# Side-chain replacements in an antibody Fv against SGF29

The target is the C-terminal domain of human SAGA-associated factor 29 (SGF29).

Target sequence: GDYVARPGDKVAARVKAVDGDEQWILAEVVSYSHATNKYEVDDIDEEGKERHTLSRRRVIPLPQWKANPETDPEALFQKEQLVLALYPQTTCFYRALIHAPPQRPQDDYSVLFEDTSYADGYSPPLNVAQRYVVACKEPKKK

Starting Fv, numbered sequentially along each chain: VH: QVQLQESGPGLVKPSQTLSLTCSFSGFSLSADGVIVGWIRQPSGKGLEWLAHINSYNRKRYNPSLKSRLTISKDTSKNQVSLKITSVTAADTAVYFCAHVRPLFRGLDYWGQGTLVTVSS VL: DIQMTQSTSSLSASVGDRVTITCRASQSINSFLNWYQQKPGKAVKLLIYYASRLESGVPSRFSGSGSGTDYTLTISSLQQEDFATYFCQQSYSGTFTFGQGTKLEIK

The two are predicted to dock like this:
């Protein structure tokens, strides 16, 4: 929709490296310009304080509250749905499939990360907090 | 098939900068989240992780050595480099580079290692 | 800074024995723990990742277990080729640390 994240909000941001490779990273909104329809976001990684100017399509706001499976089931991603999820103890989002949605608001998602370095192409199930799971609009990996 | 090979000076004088290069094949640093790391092992001792860098230029350093370490990559050459400043005899070791999986971060392919001796 | 301790520096055993090597972390590492085998003249080999997952191509006599701070590597029936030094490594934090190593010697 037309939602615009506000200064201080956490987002997933798709940044481009010098080599042209792209990565979804955890970032914080600095500002949004209605004139250019672009965000300024700060990379929160301690080894870099790089500011990026990004179009809206490169920024996905993170959830600000936990969905209750009983009252808000439509707000939850469902089993086998493709998402972007923050890999534990990192600042990088990776493609993953929902393995199991939370059963209570305080529960995490269980996800299977896509990773071709493993024999079957997927990680074992890992728990990821609801706030670090967002919709993936990219096509499935081949 | 994944292969990594370390290249270094063999001998370095105290107080100088040690420069190492990891050349690899069978994978690319342009691939999603691929990581290359450096590990060292003094003679008869254990393994010490030094640093790693991923395909998006995200870097991590051993905290006890951070002020002396610089890791960098050259994706077009399939190379990762490590510099260690102000070396002493304590930096004498076999230096390994390794491929690191982005998930769970196992070091699944290692080079054979290169010996660097710090001596006058 | 997460310290990894392998309390046994050297272990002797016979072919056919069941061998257990232990590794202790200074804080909970949530199973982000990998095991490696080092033999003279050969590249270091990843055996186990995420505490209990067997790396492809590693014989099924190797297994890993544990949680929290305490982890073990088990060789169910020791073979002659298993003479090596074994290291654990935590990958919970972005700054990896290794245990000191356990040298397995064949009696």
């Amino acid at each position: 929709g037309d939602y615009v994240a506000r200064p201080g909000d956490k987002v997933a941001a798709r940044v481009k490296a010098v080599d042209g490779d792209e990565q979804w990273i955890l970032a914080e909104v600095v500002s949004y310009s209605h004139a250019t329809n672009k965000y300024e976001v700060d990379d929160i990684d301690e080894e870099g304080k790089e500011r990026h100017t990004l179009s809206r399509r490169r920024v996905i706001p993170l959830p600000q509250w936990k969905a209750n499976p009983e009252t808000d089931p439509e707000a939850l991603f469902q089993k086998e749905q493709l998402v972007l999820a923050l890999y534990p103890q990192t600042t990088c989002f990776y493609r993953a499939l929902i393995h199991a949605p939370p059963q209570r608001p305080q529960d995490d998602y269980s996800v299977l990360f896509e990773d071709t370095s493993y024999a079957d192409g997927y990680s074992p199930p890992l728990n990821v907090a609801q706030r670090y799971v967002v919709a993936c609009k990219e096509p499935k990996k081949k | 098939q994944v292969q990594l090979q370390e290249s270094g000076p063999g001998l370095v004088k105290p107080s100088q900068t040690l420069s190492l290069t990891c050349s690899f094949s069978g994978f690319s640093l342009s691939a999603d989240g691929v990581i290359v790391g450096w590990i060292r092992q003094p003679s008869g001792k254990g393994l010490e992780w030094l640093a790693h860098i991923n395909s998006y230029n995200r870097k991590r350093y051993n905290p006890s050595l951070k002020s002396r370490l610089t890791i960098s990559k050259d994706t077009s050459k399939n190379q990762v480099s490590l510099k260690i400043t102000s070396v002493t005899a304590a930096d004498t070791a076999v230096y390994f580079c390794a491929h690191v999986r982005p998930l769970f971060r196992g070091l699944d392919y290692w080079g054979q290692g290169t010996l660097v001796t710090v001596s006058s | 800074d997460i310290q990894m301790t392998q309390s046994t520096s050297s272990l002797s055993a016979s072919v056919g024995d069941r061998v257990t090597i232990t590794c202790r972390a200074s804080q909970s590492i949530n199973s982000f723990l990998n095991w490696y085998q080092q033999k003279p003249g050969k590249a270091v080999k990843l055996l186990i990742y995420y505490a209990s997952r067997l790396e492809s191509g590693v014989p099924s006599r190797f297994s890993g277990s544990g949680s929290g701070t305490d982890y073990t590597l088990t060789i169910s029936s020791l073979q002659q080729e298993d003479f090596a030094t074994y290291f654990c490594q935590q990958s919970y934090s972005g700054t990896f640390t290794f245990g000191q190593g356990t040298k397995l010697e064949i009696k």

All structures and binding outcomes here are computed predictions, not measurements.

## Heavy D32S + heavy Y56L + light R53T

With these replacements, the predicted hold on the target is neither tighter nor looser, so the starting design remains the baseline. Heavy Tyr56 in CDR-H2 originally lies against target Asp21, Glu22 and Gln23 and hydrogen-bonds to the Glu22 backbone. Light Arg53 in CDR-L2 meets target Pro124, while heavy Asp32 in CDR-H1 has no regular partner. The candidate cannot be placed reliably, and its three effects may be small or may cancel.

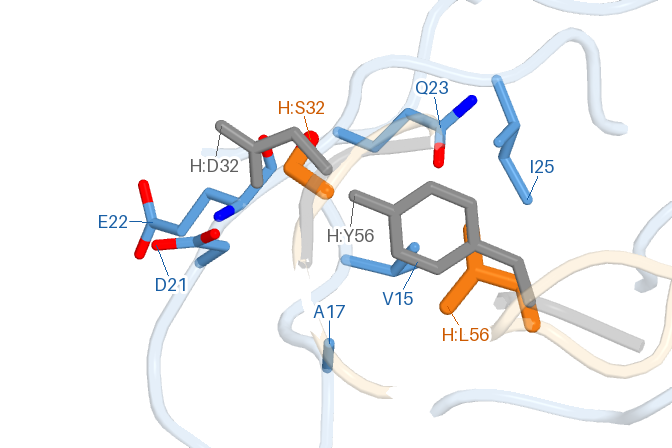
Heavy Y56L and D32S near target Asp21, Glu22 and Gln23, with the old binder overlaid on the new pose, old side chains gray, new ones orange and target residues blue. Here and below, any dashes link polar atoms that lie close in one sampled model; a bond that most other predictions lack is treated as absent in the text.

## Heavy L103Y

Judged against the baseline, heavy L103Y confers diminished predicted binding. Leu103 in CDR-H3 nestles among target Tyr87, Phe113, Asp115 and Tyr118. The tyrosine's position is uncertain, but a larger, rigid ring with a polar tip may fit this largely aromatic site less well.

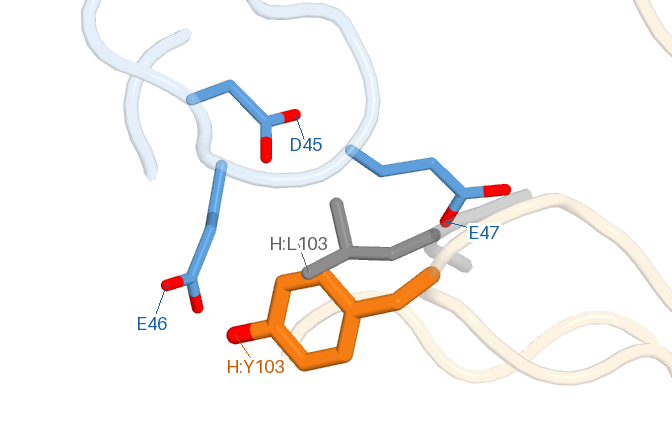
Heavy L103Y with target Asp45, Glu46 and Glu47, the old binder overlaid on the new pose.

## Heavy G106K

Heavy G106K makes the modelled interaction neither stronger nor weaker. Gly106 in CDR-H3 has no persistent target contact, and the candidate's structure is too uncertain to show whether the added positive charge finds one. Glycine stays.

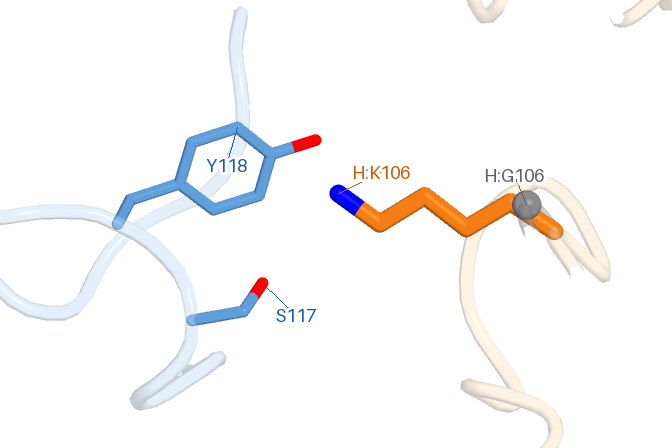
Heavy G106K near target Ser117 and Tyr118.

## Heavy F104W

Given heavy F104W, predicted binding stays level. Phe104 in CDR-H3 rests against target Tyr118, Ser123, Pro124 and Leu126, and its backbone hydrogen-bonds to Tyr87. Tryptophan keeps that packing and forms hydrogen bonds to target Asp115 and Tyr118, while the backbone bond to Tyr87 passes to heavy Leu103.

Losses elsewhere may offset these gains: heavy Leu103 leaves target Phe113, light Tyr49 leaves target Tyr118, and heavy Tyr56 loses its bond to target Glu22. Phenylalanine is retained.

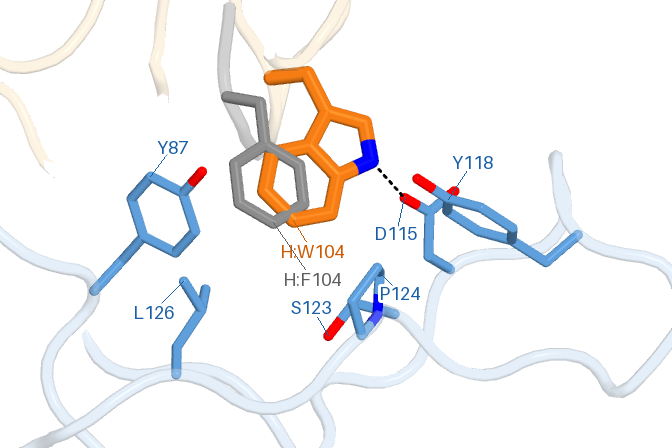
Heavy F104W among target Tyr87, Asp115, Tyr118, Ser123, Pro124 and Leu126.

## Light Y92S

This candidate's affinity is estimated to be lower than the baseline's. Light Tyr92 in CDR-L3 lies against target Gln89. No dependable structure shows the serine, but it may be too short to cover the glutamine.

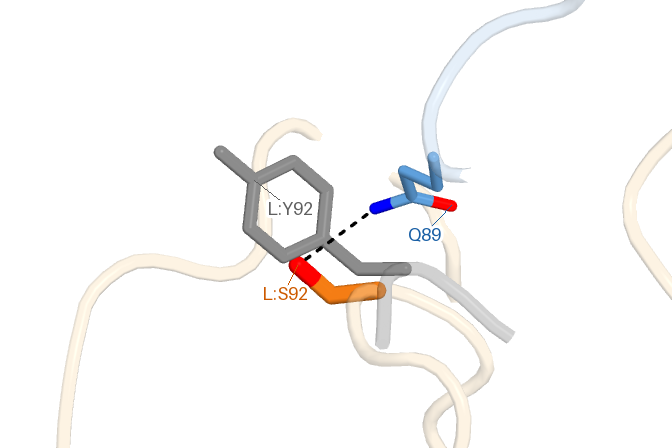
Light Y92S beside target Gln89.

## Heavy A31N

In the computed complex, the heavy A31N candidate probably binds less favorably than the baseline. Ala31 in CDR-H1 only grazes target Asp21, and the asparagine cannot be located with confidence, so the contacts offer no clear cause.

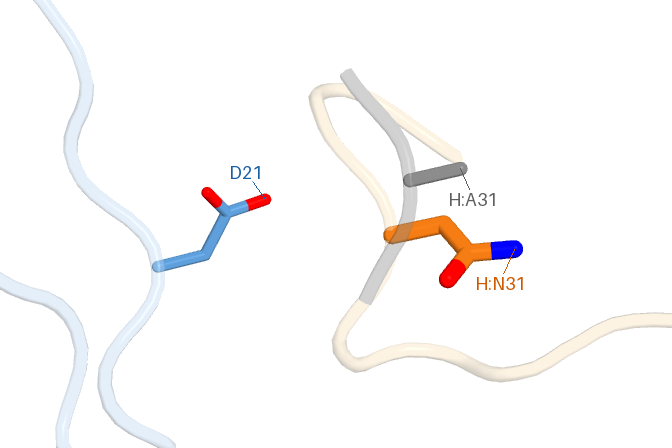
Heavy A31N beside target Asp21.

## Light Y92N

Light Y92N leaves the predicted hold neither tighter nor looser, and tyrosine stays. Asparagine's contacts are unresolved, though its amide might engage target Gln89 in a way that the shorter serine cannot. An aromatic ring appears not to be essential here.

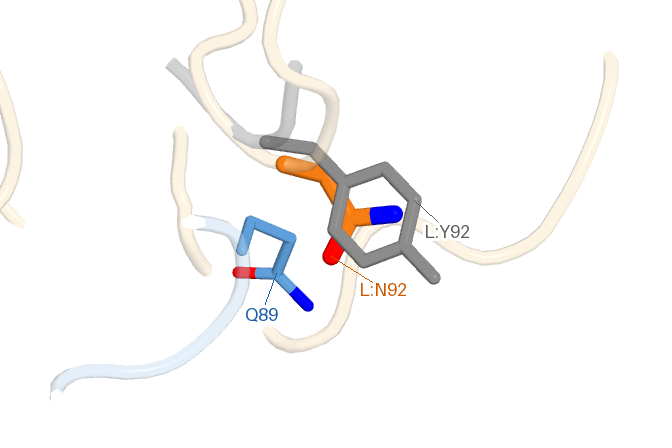
Light Y92N beside target Gln89.

## Heavy R101I + heavy R105T + light Y92T

Together these replacements are predicted to diminish binding. In the baseline's CDR-H3, heavy Arg101 brushes target Ser117 and Tyr118, and heavy Arg105 brushes target Thr90. The candidate gives up two positive charges as well as the light-chain ring that meets target Gln89. Its pose is uncertain, and no single replacement can be blamed.

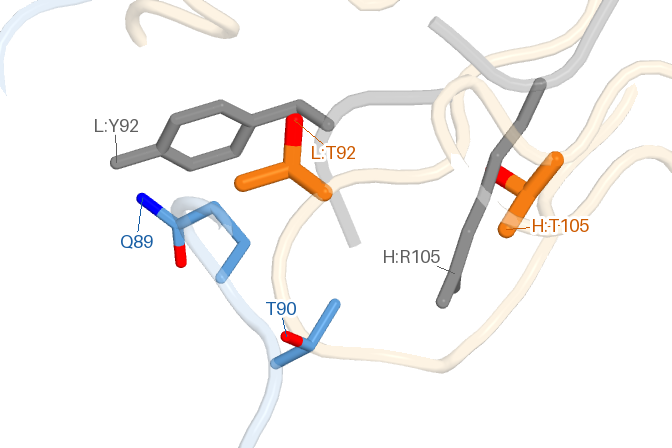
Light Y92T and heavy R105T near target Gln89 and Thr90.

## Heavy R60H

Relative to the baseline, heavy R60H makes the computed interaction weaker. Arg60 in CDR-H2 forms a salt bridge with target Asp45. Histidine has no reliable placement, but being shorter and mostly uncharged, it is unlikely to reproduce that pairing.

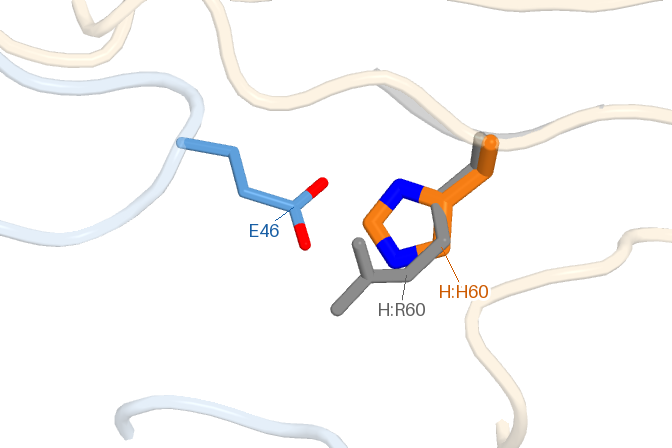
Heavy R60H with target Glu46, the old binder overlaid on the new pose.

## Heavy P102R + light F32Y + light G94S

With these three replacements, predicted binding drops. Heavy Pro102 in CDR-H3 sits against target Tyr94, light Phe32 in CDR-L1 covers target Pro88, and light Gly94 in CDR-L3 makes no lasting contact. Adding charge or polarity to the two nonpolar contacts could be costly, but the new arrangement is unresolved and the effects cannot be separated.

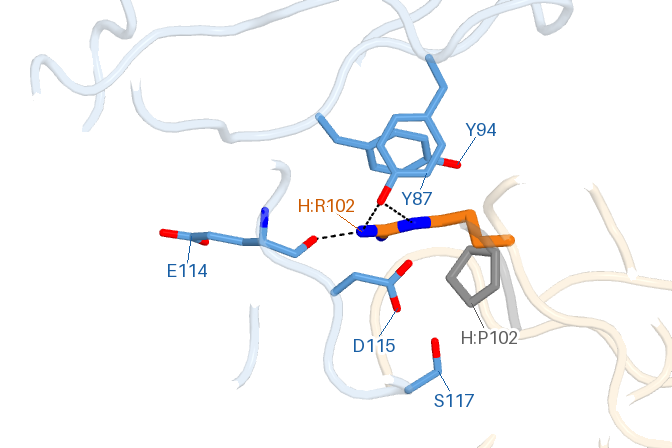
Heavy P102R near target Tyr87, Tyr94, Glu114, Asp115 and Ser117.

## Heavy R60D

The heavy R60D candidate's estimated affinity is lower than the baseline's. Although its geometry is uncertain, it puts a negative charge where arginine pairs with target Asp45. Taken with the histidine result, this suggests that the acidic patch favors a long, positive side chain.

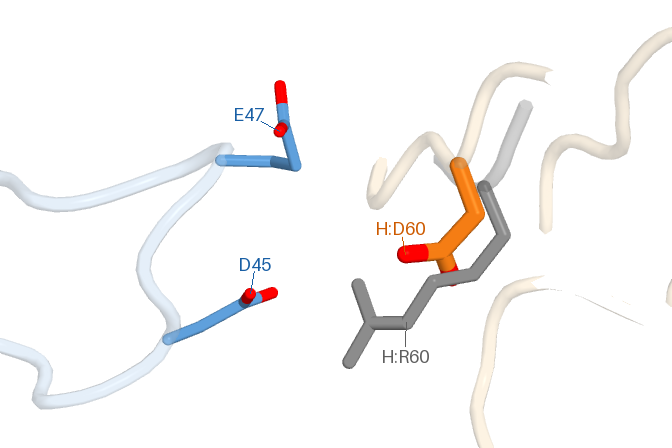
Heavy R60D near target Asp45 and Glu47.

## Heavy A31T

As modelled, the heavy A31T candidate binds less favorably than the baseline. Alanine's marginal contact with target Asp21 does not explain this, and the threonine has no trustworthy pose. Since asparagine probably also loses ground, the loop may prefer a small residue here.

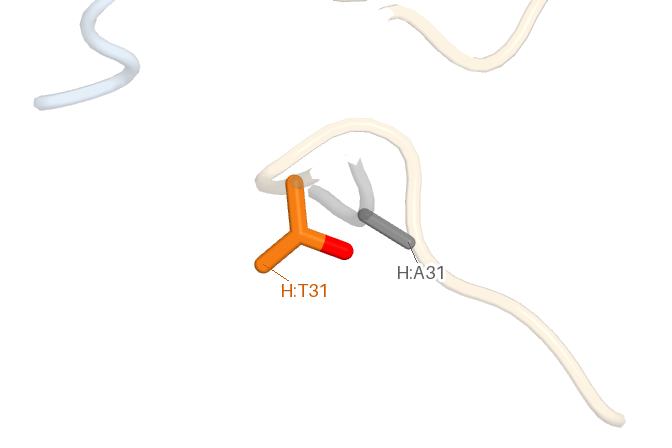
Heavy A31T, with no target residue close enough to be drawn.

## Heavy P102V + light Y49I + light R53S

These replacements tighten the predicted hold, and the candidate becomes the baseline. Heavy Val102 keeps proline's contact with target Tyr94. In the light chain, framework Tyr49 lies against target Tyr118, whereas Ile49 only skims it. Light Ser53 gives up arginine's contact with target Pro124 and just reaches Tyr118.

These sparser contacts do not explain the gain. Valine may relax the CDR-H3 backbone, or the smaller light-chain residues may ease crowding, but none is tested alone.

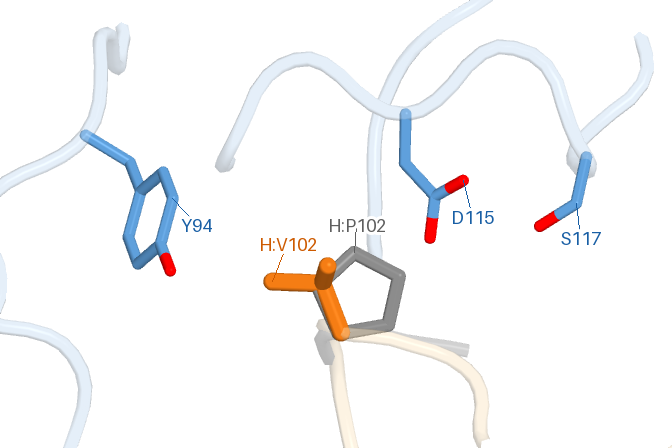
Heavy P102V near target Tyr94, Asp115 and Ser117.

## Heavy D32S

Judged against the new baseline, heavy D32S confers slightly improved predicted binding and is carried forward. In that baseline, heavy Asp32 lies at the fringe of target Asp21 and Glu22. Serine makes a backbone hydrogen bond to Asp21, and removing a negative charge plausibly eases the approach to this acidic stretch. Heavy Tyr56 also gains a hydrogen bond to target His52, and heavy Arg58 meets target Cys92. The earlier neutral candidate containing D32S has a different background and lacks heavy Tyr56, which could mask so small a benefit.

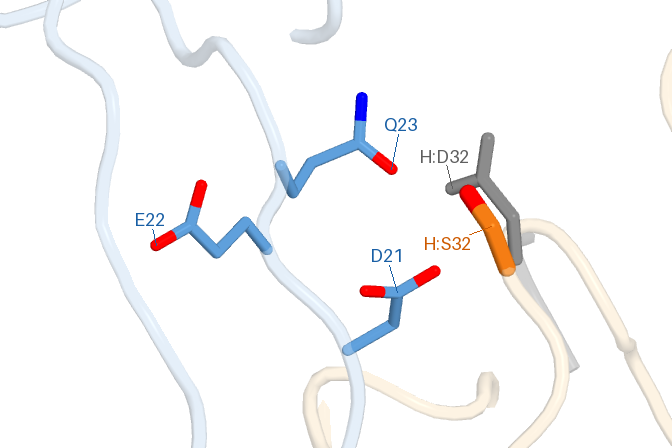
Heavy D32S beside target Asp21, Glu22 and Gln23.

## Light S53N

Light S53N makes the predicted interaction weaker. Ser53 has no stable contact in the current baseline, and asparagine only grazes target Pro124. Elsewhere, heavy Tyr56 loses its bond to target His52, heavy Lys73 its salt bridge to target Asp19, and heavy Phe104 its packing with target Tyr118. New contacts from heavy Asn57, Arg60 and Arg101 apparently do not compensate. Such distant changes suggest a shift in how the whole Fv sits.

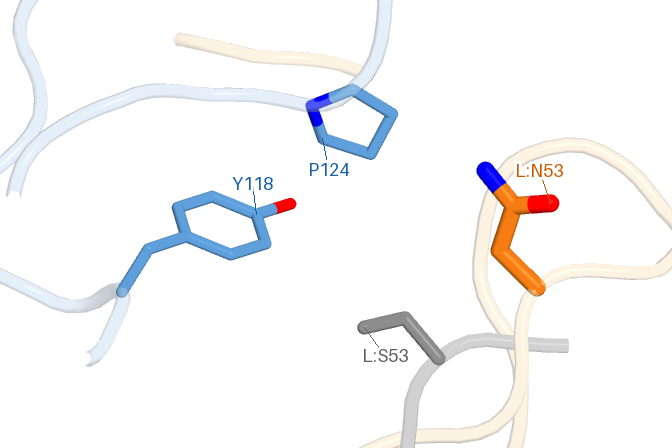
Light S53N near target Tyr118 and Pro124.

## Light Y92W

Given light Y92W, predicted binding rises, and the replacement joins the baseline. Tryptophan lies against target Gln89 as tyrosine does, and heavy Arg101 gains packing with target Ser117. The broader ring may cover the glutamine more fully. Size alone is an incomplete explanation, however, because on the starting design serine is worse than tyrosine while asparagine matches it.

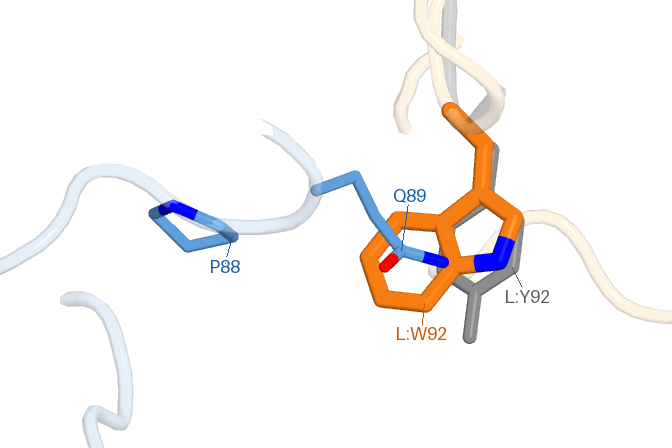
Light Y92W beside target Pro88 and Gln89.

## Heavy N54D

This candidate's affinity is estimated to be far lower than the baseline's. Heavy Asn54 in CDR-H2 lightly touches target Gln23, whereas aspartate keeps no consistent contact. Heavy Ser55 loses its backbone bond to target Asp21, which pairs with heavy Ser30 instead, and heavy Tyr56 trades target Val15 and Lys16 for Asp21. Because the two side chains are nearly the same shape, a likely cause is the new negative charge disturbing the fit against this acidic stretch.

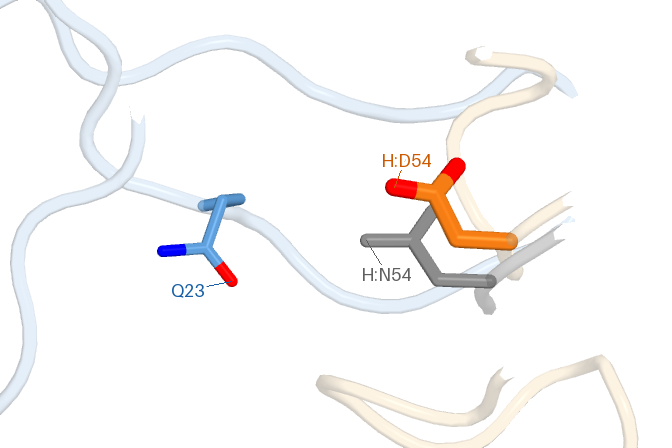
Heavy N54D near target Gln23.

## Heavy D32S + heavy P102V + light Y49I + light R53S + light Y92W

The best design carries these five replacements. It is predicted to bind far better than the starting Fv, with moderate confidence in the modelled interface.

Final sequence: VH: QVQLQESGPGLVKPSQTLSLTCSFSGFSLSASGVIVGWIRQPSGKGLEWLAHINSYNRKRYNPSLKSRLTISKDTSKNQVSLKITSVTAADTAVYFCAHVRVLFRGLDYWGQGTLVTVSS VL: DIQMTQSTSSLSASVGDRVTITCRASQSINSFLNWYQQKPGKAVKLLIIYASSLESGVPSRFSGSGSGTDYTLTISSLQQEDFATYFCQQSWSGTFTFGQGTKLEIK

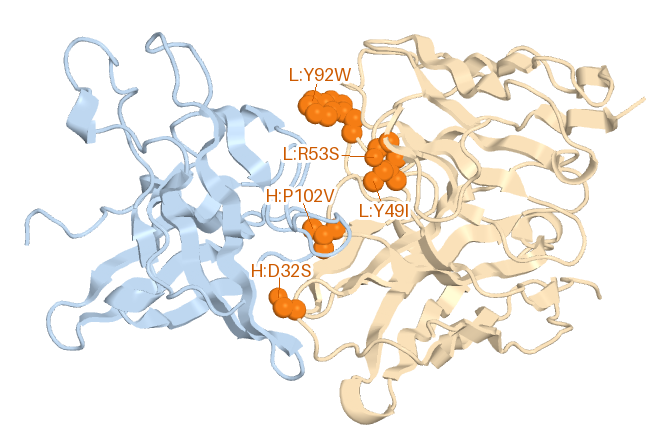
The whole final complex, with the target pale blue, the binder pale orange and side chains that differ from the start as orange spheres.

## What SGF29 wants from a binder

Opposite target Asp43, Asp45 and Glu47, the predictions favor long, positive side chains. Heavy Arg58, Arg60 and Lys66 supply the salt bridges, although only Arg60 is tested by replacement.

Around target Asp21, they favor small or neutral residues, namely heavy Ala31, Ser32 and Asn54. Backbone hydrogen bonds from heavy Ser32 and Ser55 hold this stretch, while heavy Tyr56 lies across target Val15 to Ala17 and bonds to His52.

The target's aromatic and proline-rich surface suits hydrophobic partners: heavy Val102 on Tyr94, heavy Leu103 against Tyr87 and Phe113, and phenylalanine or tryptophan at heavy 104 over Pro124 and Leu126. Light Phe32 and Tyr50 extend this packing, and tryptophan at light 92 is the best tested partner for target Gln89. Light Ile49 and Ser53 are favored as a set with heavy Val102.

The predictions argue against removing the positive charge at heavy 60, enlarging heavy 31, and placing tyrosine at heavy 103, serine at light 92 or asparagine at light 53. They weigh most strongly against aspartate at heavy 54, beside the target's own acidic residues.